# Designing a minibinder against FliT

One arginine on the target meets three kinds of chemistry at once: the starting binder offers it a leucine to pack against, a glutamate to pair with and a like-charged arginine close by. It belongs to a mostly helical site on the flagellar protein FliT from Geomicrobium. Every structure and binding outcome here is computed, and none is measured.

Target sequence: MSNLNALHELTIKLYDHLTLPLPTNDDDRDQYIEKVDRYLERRELRLSSLHQVERNKKTMIVAKEIMDMNNKIDMKLQEVRSVIGRDLHRVRAQKQINDQYEGTTPSQQPMTSYYFDQKN

Starting binder sequence: MSRSRRLRRRRAAAVLTLVLKAILDPDSEAAARLIREAIEQLEERIEELEESDDDDEEDEEEEEELRASVELLKKILEKLERQ

Computed backbone of the complex, before any changes:
Amino acid sequence: MSNLNALHELTIKLYDHLTLPLPTNDDDRDQYIEKVDRYLERRELRLSSLHQVERNKKTMIVAKEIMDMNNKIDMKLQEVRSVIGRDLHRVRAQKQINDQYEGTTPSQQPMTSYYFDQKN
Amino acid sequence: MSRSRRLRRRRAAAVLTLVLKAILDPDSEAAARLIREAIEQLEERIEELEESDDDDEEDEEEEEELRASVELLKKILEKLERQ
Repeated sequence: MSNLNALHELTIKLYDHLTLPLPTNDDDRDQYIEKVDRYLERRELRLSSLHQVERNKKTMIVAKEIMDMNNKIDMKLQEVRSVIGRDLHRVRAQKQINDQYEGTTPSQQPMTSYYFDQKN
Repeated sequence: MSRSRRLRRRRAAAVLTLVLKAILDPDSEAAARLIREAIEQLEERIEELEESDDDDEEDEEEEEELRASVELLKKILEKLERQ
């Protein structure tokens, strides 16, 4: 029972954290990601420590809430990974001298000024 | 750019629903069977990724996630079989 409730609480905290936008600043982004990883690690520990739990109205409600939030968490994690992946691709393309991709040429956006500073 | 800009996938979110269903099932033998079947499917996928000549970074991340999921499921299975 207590491990199921702890898993539920961790799932809520992880979901709430993921509702915050992914920062664009490197240090803030690293802190955001580290917190996500910490919640995920703590959640895995609780999952691996679960024992069989009595099937009753209370445990079924809590389990359903965890499963429903987990679906949303999975969607949000995919979104976060996608943004990070696009940013890594943009940085790699900017380091190349050739200018053959249209999506990598605009330098007037706020994100490009950040990359410009890192480049020089 | 450090190694850690990417989201680590050491969590087993993909198998969470299966684990919760297994620990709530009063028939621990049926629950153990479901977990064994899931482990087999995940291990087959890992073998597919290992046999690919495609040295894709996304495939390596998927493989790491699958291995973490298998590790978690094996821990749950050990507890179910202890009964």

The 83-residue binder has an arginine-rich leading loop followed by three helices. Each step makes one mutation in the reference, the best design so far.

## Lysine in place of Arg8

Q: If the reference acquires lysine in place of Arg8, which way does binding move?

A: Downward, most likely. In the leading loop, Arg8 packs against the target's Asp37 and forms a backbone hydrogen bond with it. Lysine keeps that bond and the positive charge but loses the packing, which suggests that arginine's broad, flat tip matters here. Arg8 stays.

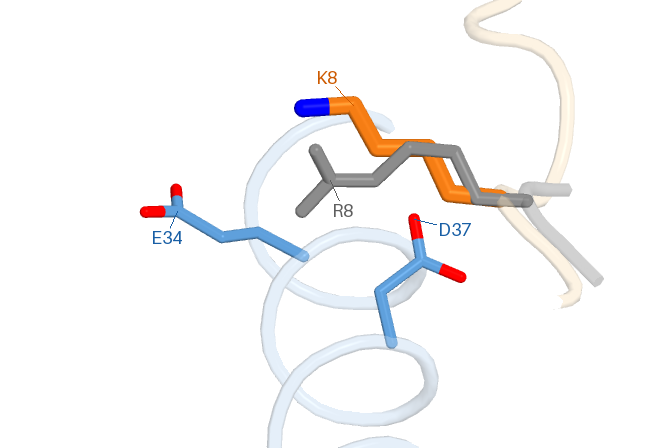
Lysine in place of Arg8 near the target's Glu34 and Asp37, with the old side chain gray, the new one orange and target residues blue. Each close-up shows one of several predicted models, with close polar atoms joined by dashes; only those that persist from model to model count as bonds in the text.

## Asparagine in place of Thr17

Q: In what direction, if any, would asparagine in place of Thr17 move binding?

A: Upward, in the prediction. Thr17, on the first helix, rests against the target's Met67. Asparagine preserves this contact and adds hydrogen bonds to the target's Asn70 and Asn71, probably because its amide can both donate and accept them. Elsewhere, the binder's Arg10 gains contact with the target's Leu40. This design becomes the reference.

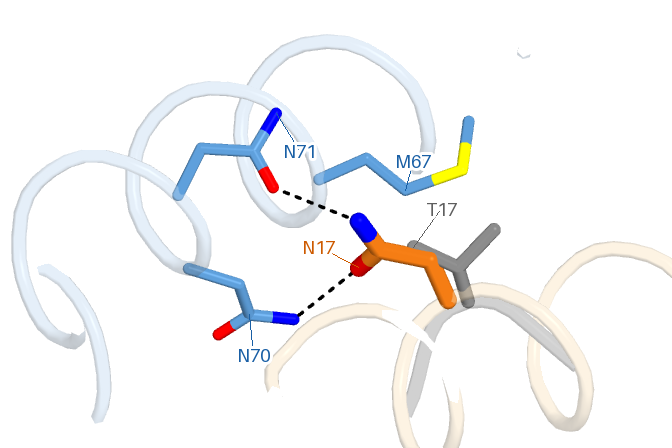
Asparagine in place of Thr17, with the target's Met67, Asn70 and Asn71.

## Valine in place of Arg10

Q: Does valine in place of Arg10 undermine what the reference does well?

A: Yes, it is predicted to. This loop arginine lies against the target's Leu40 and Leu77, whereas valine reaches only Leu77. The binder shifts, and its Ile23 loses a backbone hydrogen bond to the target's Val53. Length seems important here, so Arg10 stays.

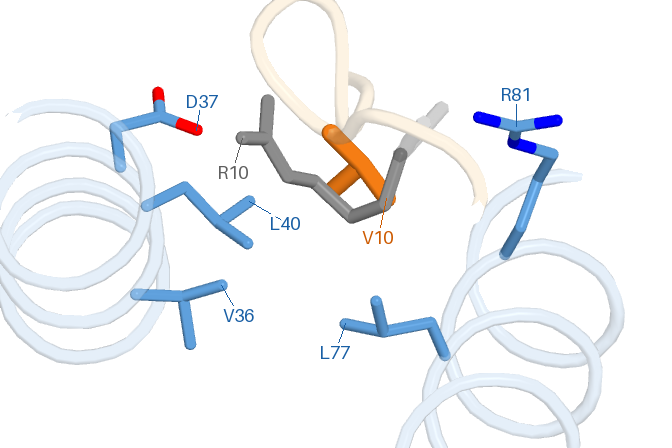
Valine in place of Arg10 near the target's Leu40 and Leu77, with the old binder overlaid on the new pose.

## Phenylalanine in place of Met1

Q: Does phenylalanine in place of Met1 strengthen or weaken the complex?

A: It is expected to do neither. At the tip of the loop, Met1 has no lasting contact in the reference. The ring only grazes the target's Asp30, a poor partner for a hydrophobic group. The reference stands.

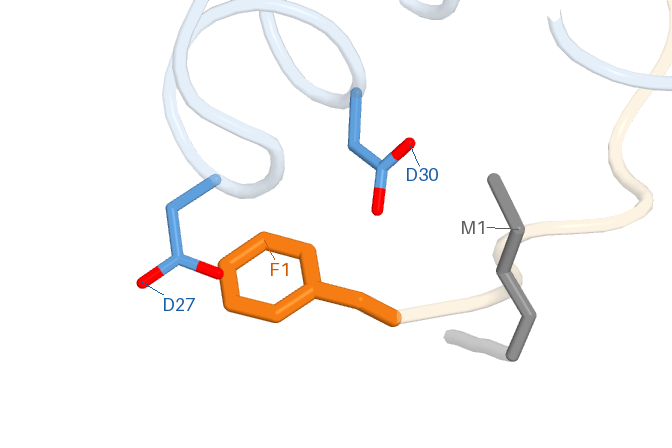
Phenylalanine in place of Met1 near the target's Asp27 and Asp30, with the old binder overlaid on the new pose.

## Methionine in place of Arg45

Q: Does methionine in place of Arg45 make this a better binder?

A: No, a far worse one by prediction. Arg45, on the second helix, has no stable target contact, and methionine merely brushes the target's Glu44. Yet the binder moves, parting its Arg10 from the target's Leu40 and its Leu16 from the target's Asn70. Local contacts do not explain so large an effect. Arg45 stays.

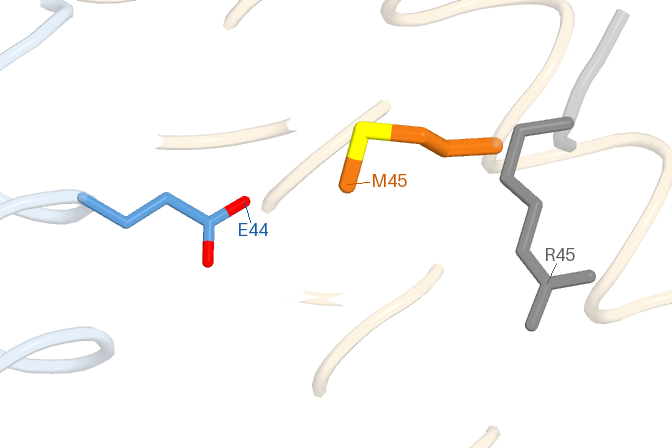
Methionine in place of Arg45 near the target's Glu44, with the old binder overlaid on the new pose.

## Phenylalanine in place of Arg3

Q: Does the variant with phenylalanine in place of Arg3 bind more tightly than the reference?

A: No, the modelled binding is less tight. Arg3 forms a salt bridge from the loop to the target's Asp26, while phenylalanine finds no lasting partner. An uncharged ring may be ill suited to this acidic neighbourhood. The mutation is dropped.

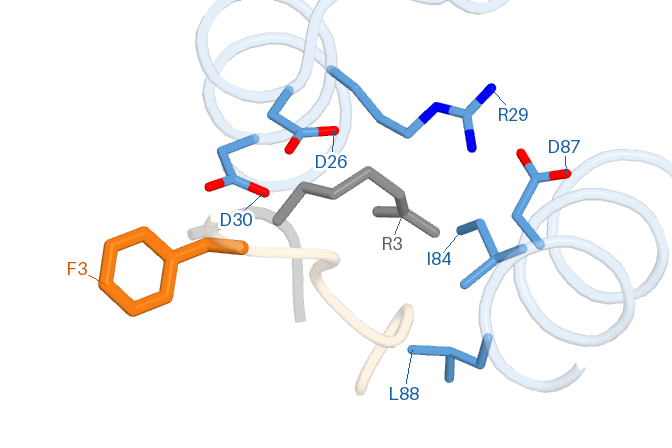
Phenylalanine in place of Arg3, with the target's Asp26, Arg29 and Asp30.

## Lysine in place of Gln41

Q: Suppose the reference acquires lysine in place of Gln41: which way does binding move?

A: Probably nowhere; the prediction stays flat. Neither side chain holds a contact with the target from this spot on the second helix, so the added charge apparently has nothing to act on. Gln41 stays.

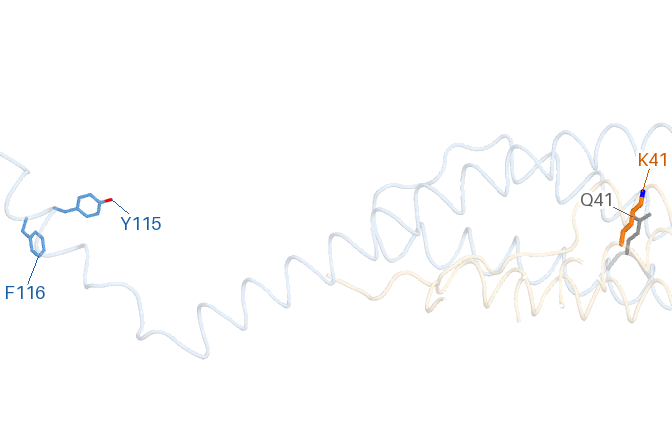
Lysine in place of Gln41, with the target's Tyr115 and Phe116.

## Tryptophan in place of Arg9

Q: In what direction, if any, would tryptophan in place of Arg9 move binding?

A: Sharply downward, as computed. In the loop, Arg9 lies against the target's Arg81 despite their like charges. Tryptophan removes that repulsion, hydrogen-bonds to the target's Asp37 and nestles among its Ile33, Val36, Leu40, Leu77, Val80 and Arg81.

However, the binder shifts: its Leu7 leaves the target's Val80 and Arg81, and its Arg10 leaves Leu40. The ring seems to win its contacts by displacing its neighbours, at a cost to the overall fit. Arg9 stays.

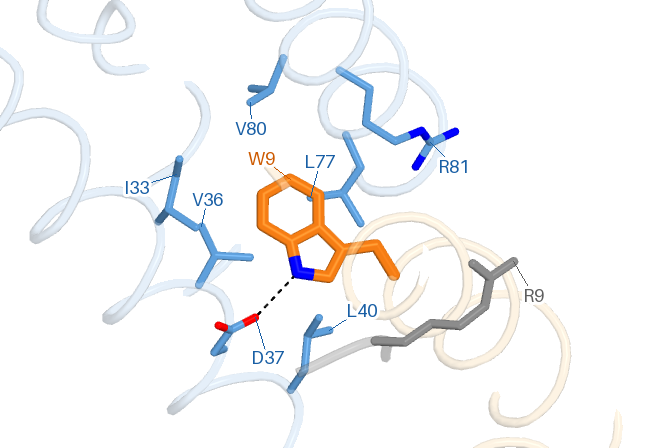
Tryptophan in place of Arg9 among the target's Ile33, Val36, Asp37, Leu40, Leu77, Val80 and Arg81, with the old binder overlaid on the new pose.

## Alanine in place of Leu7

Q: Does alanine in place of the binder's Leu7 undermine what the reference does well?

A: No, it is predicted to keep pace. This loop leucine packs against the target's Ile33, Val80 and Arg81, with a backbone hydrogen bond to Arg81. Alanine only skims the surface. The binder's Arg10 gains a salt bridge to the target's Asp74, which may offset the loss. Leu7 is retained.

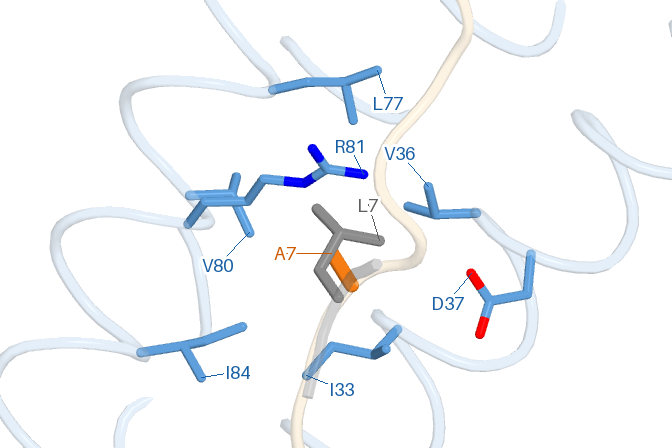
Alanine in place of Leu7, with the target's Ile33, Asp37, Val80 and Arg81.

## Lysine in place of Arg3

Q: Does lysine in place of Arg3 strengthen or weaken the complex?

A: Neither, in the model. Lysine gives up the salt bridge to the target's Asp26 and comes just within reach of its Asp30. Since phenylalanine fares worse and lysine does not, a charged, flexible side chain seems to matter more than that particular bridge. The reference is unchanged.

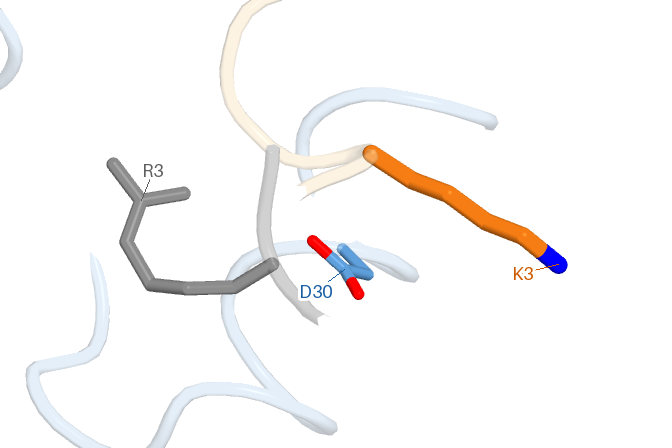
Lysine in place of Arg3 near the target's Asp30, with the old binder overlaid on the new pose.

## Glutamine in place of Asn17

Q: Does glutamine in place of Asn17 make this a better binder?

A: No, it is predicted to be much worse. Glutamine still touches the target's Met67 and hydrogen-bonds to its Asn70 and Asn71, but it is a methylene group longer. The binder repositions, and its Arg10, Ala13 and Lys21 lose their packing on the target's Leu40, Asn70 and Met67, respectively. The amide apparently helps only at the shorter reach. Asn17 stays.

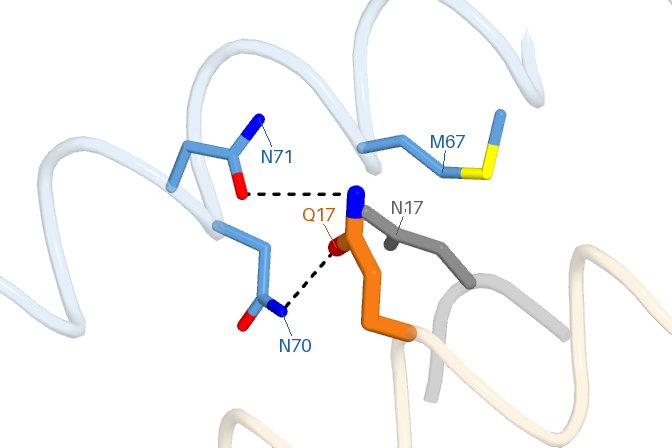
Glutamine in place of Asn17 near the target's Met67, Asn70 and Asn71.

## Lysine in place of Glu62

Q: Does the variant with lysine in place of Glu62 bind more tightly than the reference?

A: No, about as tightly, according to the prediction. This third-helix position has no persistent target contact with either residue, which may be why reversing its charge matters so little. Glu62 stays.

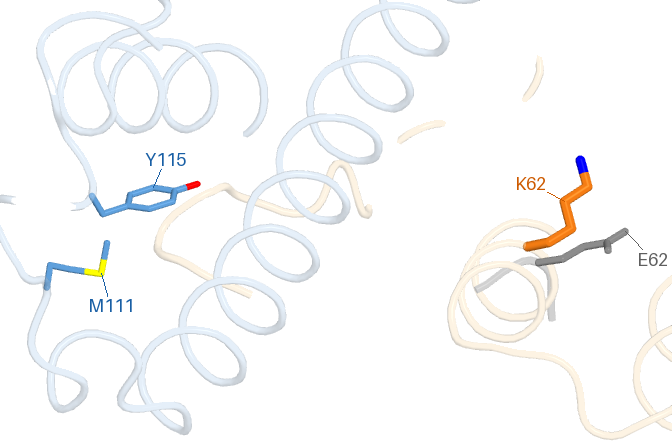
Lysine in place of Glu62, with the target's Met111 and Tyr115.

## Lysine in place of Ser2

Q: If the reference acquires lysine in place of Ser2, which way does binding move?

A: Most likely it stays level. Near the start of the loop, Ser2 only grazes the target's Asp26, and lysine settles on no partner. Extra positive charge seems to add little here, and the reference stands.

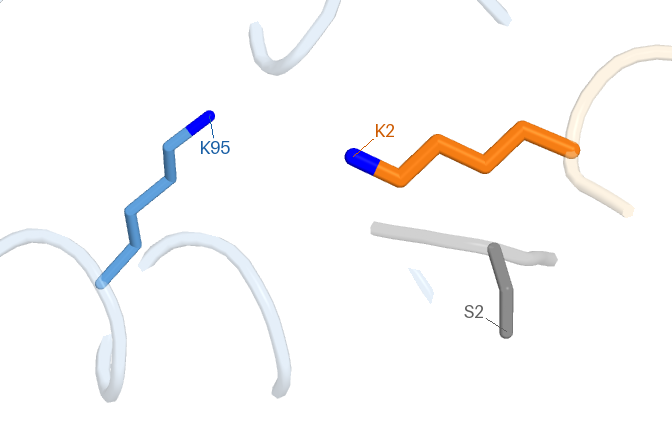
Lysine in place of Ser2 with the target's Lys95, the old binder overlaid on the new pose.

## Methionine in place of Leu72

Q: In what direction, if any, would methionine in place of Leu72 move binding?

A: Downward, by computation. From the third helix, Leu72 packs against the target's Leu47 and Ser48. Methionine is also hydrophobic but holds neither contact, so leucine's branched, less flexible shape probably fits better. Leu72 stays.

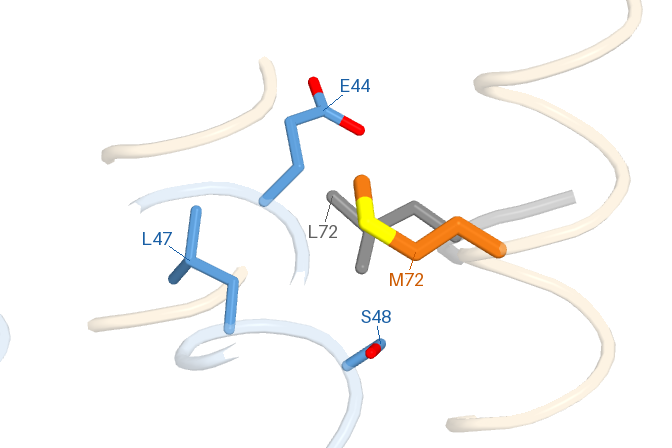
Methionine in place of Leu72, with the target's Glu44, Leu47 and Ser48.

## Phenylalanine in place of Asn17

Q: Does phenylalanine in place of Asn17 undermine what the reference does well?

A: Yes, severely, in the prediction. The ring keeps contact with the target's Met67 but cannot make the hydrogen bonds to its Asn70 and Asn71. The binder shifts and sheds the same neighbouring contacts as with glutamine, suggesting that excess size is the shared problem. Asn17 stays.

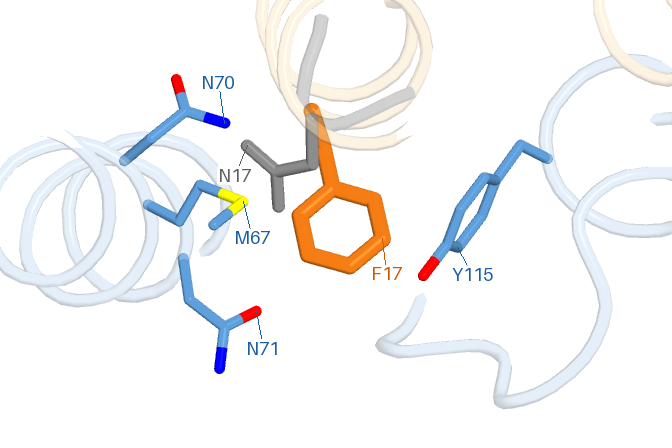
Phenylalanine in place of Asn17 near the target's Met67, Asn70 and Asn71.

## Glycine in place of Ala12

Q: Does glycine in place of Ala12 strengthen or weaken the complex?

A: It is predicted to strengthen it. Both residues sit just before the first helix and only brush the target's Asp74, so contacts do not explain the gain. Glycine allows a wider range of backbone angles and may ease the passage from loop to helix. This design becomes the reference.

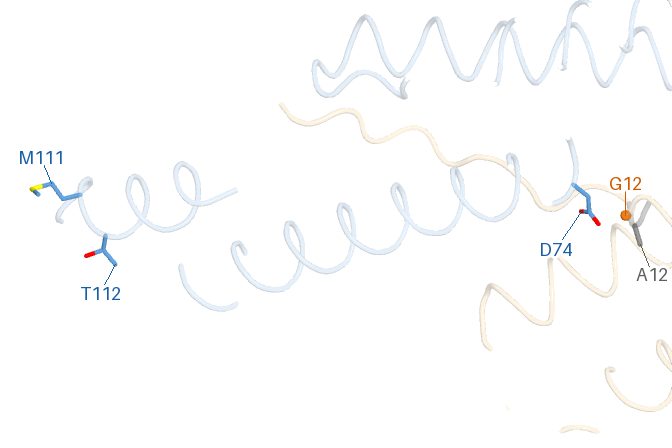
Glycine in place of Ala12 near the target's Asp74.

## Alanine in place of Leu16

Q: Does alanine in place of Leu16 make this a better binder?

A: No, its predicted binding is about the same. Leu16, on the first helix, lies against the target's Leu47 and Asn70. Alanine keeps only the Leu47 contact, so the extra bulk seems dispensable. The mutation is not carried forward.

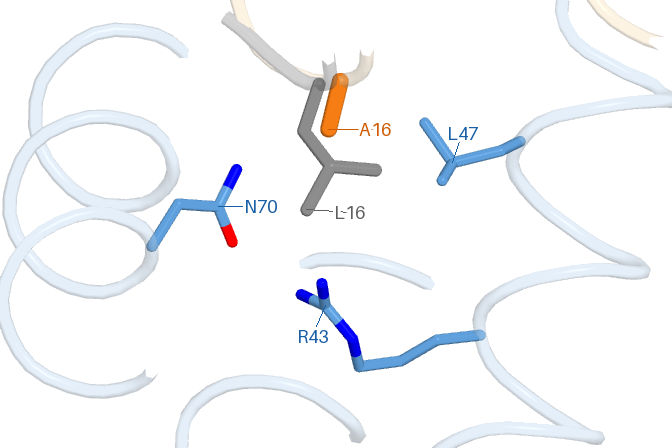
Alanine in place of Leu16, with the target's Arg43, Leu47 and Asn70.

## The resulting design

The best design carries asparagine in place of Thr17 and glycine in place of Ala12. Its predicted binding is far better than that of the starting design, and its interface is modelled with confidence.

Final binder sequence: MSRSRRLRRRRGAAVLNLVLKAILDPDSEAAARLIREAIEQLEERIEELEESDDDDEEDEEEEEELRASVELLKKILEKLERQ

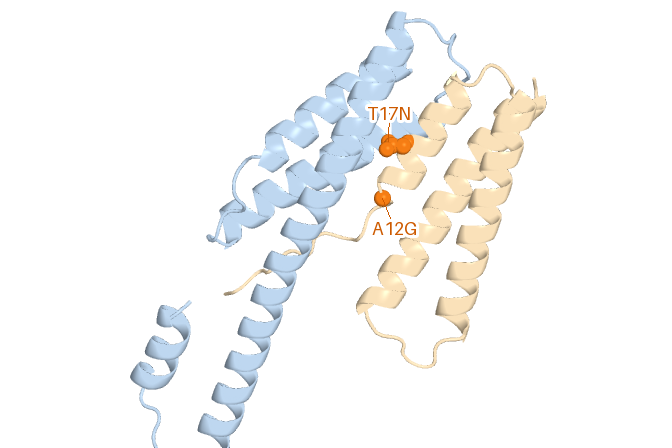
The final complex, with the target pale blue, the binder pale orange and the side chains that differ from the start as orange spheres.

## What this target wants from a binder

On the first helix, the predictions favor a short amide at position 17, resting on the target's Met67 and hydrogen-bonding to its Asn70 and Asn71. They also favor glycine at position 12, just before that helix, and leucine at position 72 against the target's Leu47 and Ser48.

In the leading loop, they favor arginine at position 8, a long side chain such as arginine at position 10 to reach the target's Leu40, and arginine or lysine at position 3.

Other modelled contacts go untested. The binder's Leu20, Ile23 and Leu24 cover the target's Ile66, Met67, Leu50 and Val53, and its Lys79 hydrogen-bonds to the target's backbone at Ser48 and Leu50. Salt bridges join the binder's Arg5 and Arg10 to the target's Asp37, Arg11 to its Glu44, and Glu58 and Glu61 to its Arg81.

Binder positions 1, 2, 41 and 62 tolerate the mutations tried, and positions 7 and 16 each accept alanine. The predictions argue most strongly against larger side chains at 17, tryptophan at 9 and methionine at 45, all of which move the binder on the target. They favor preserving the overall fit above adding contacts at any one position.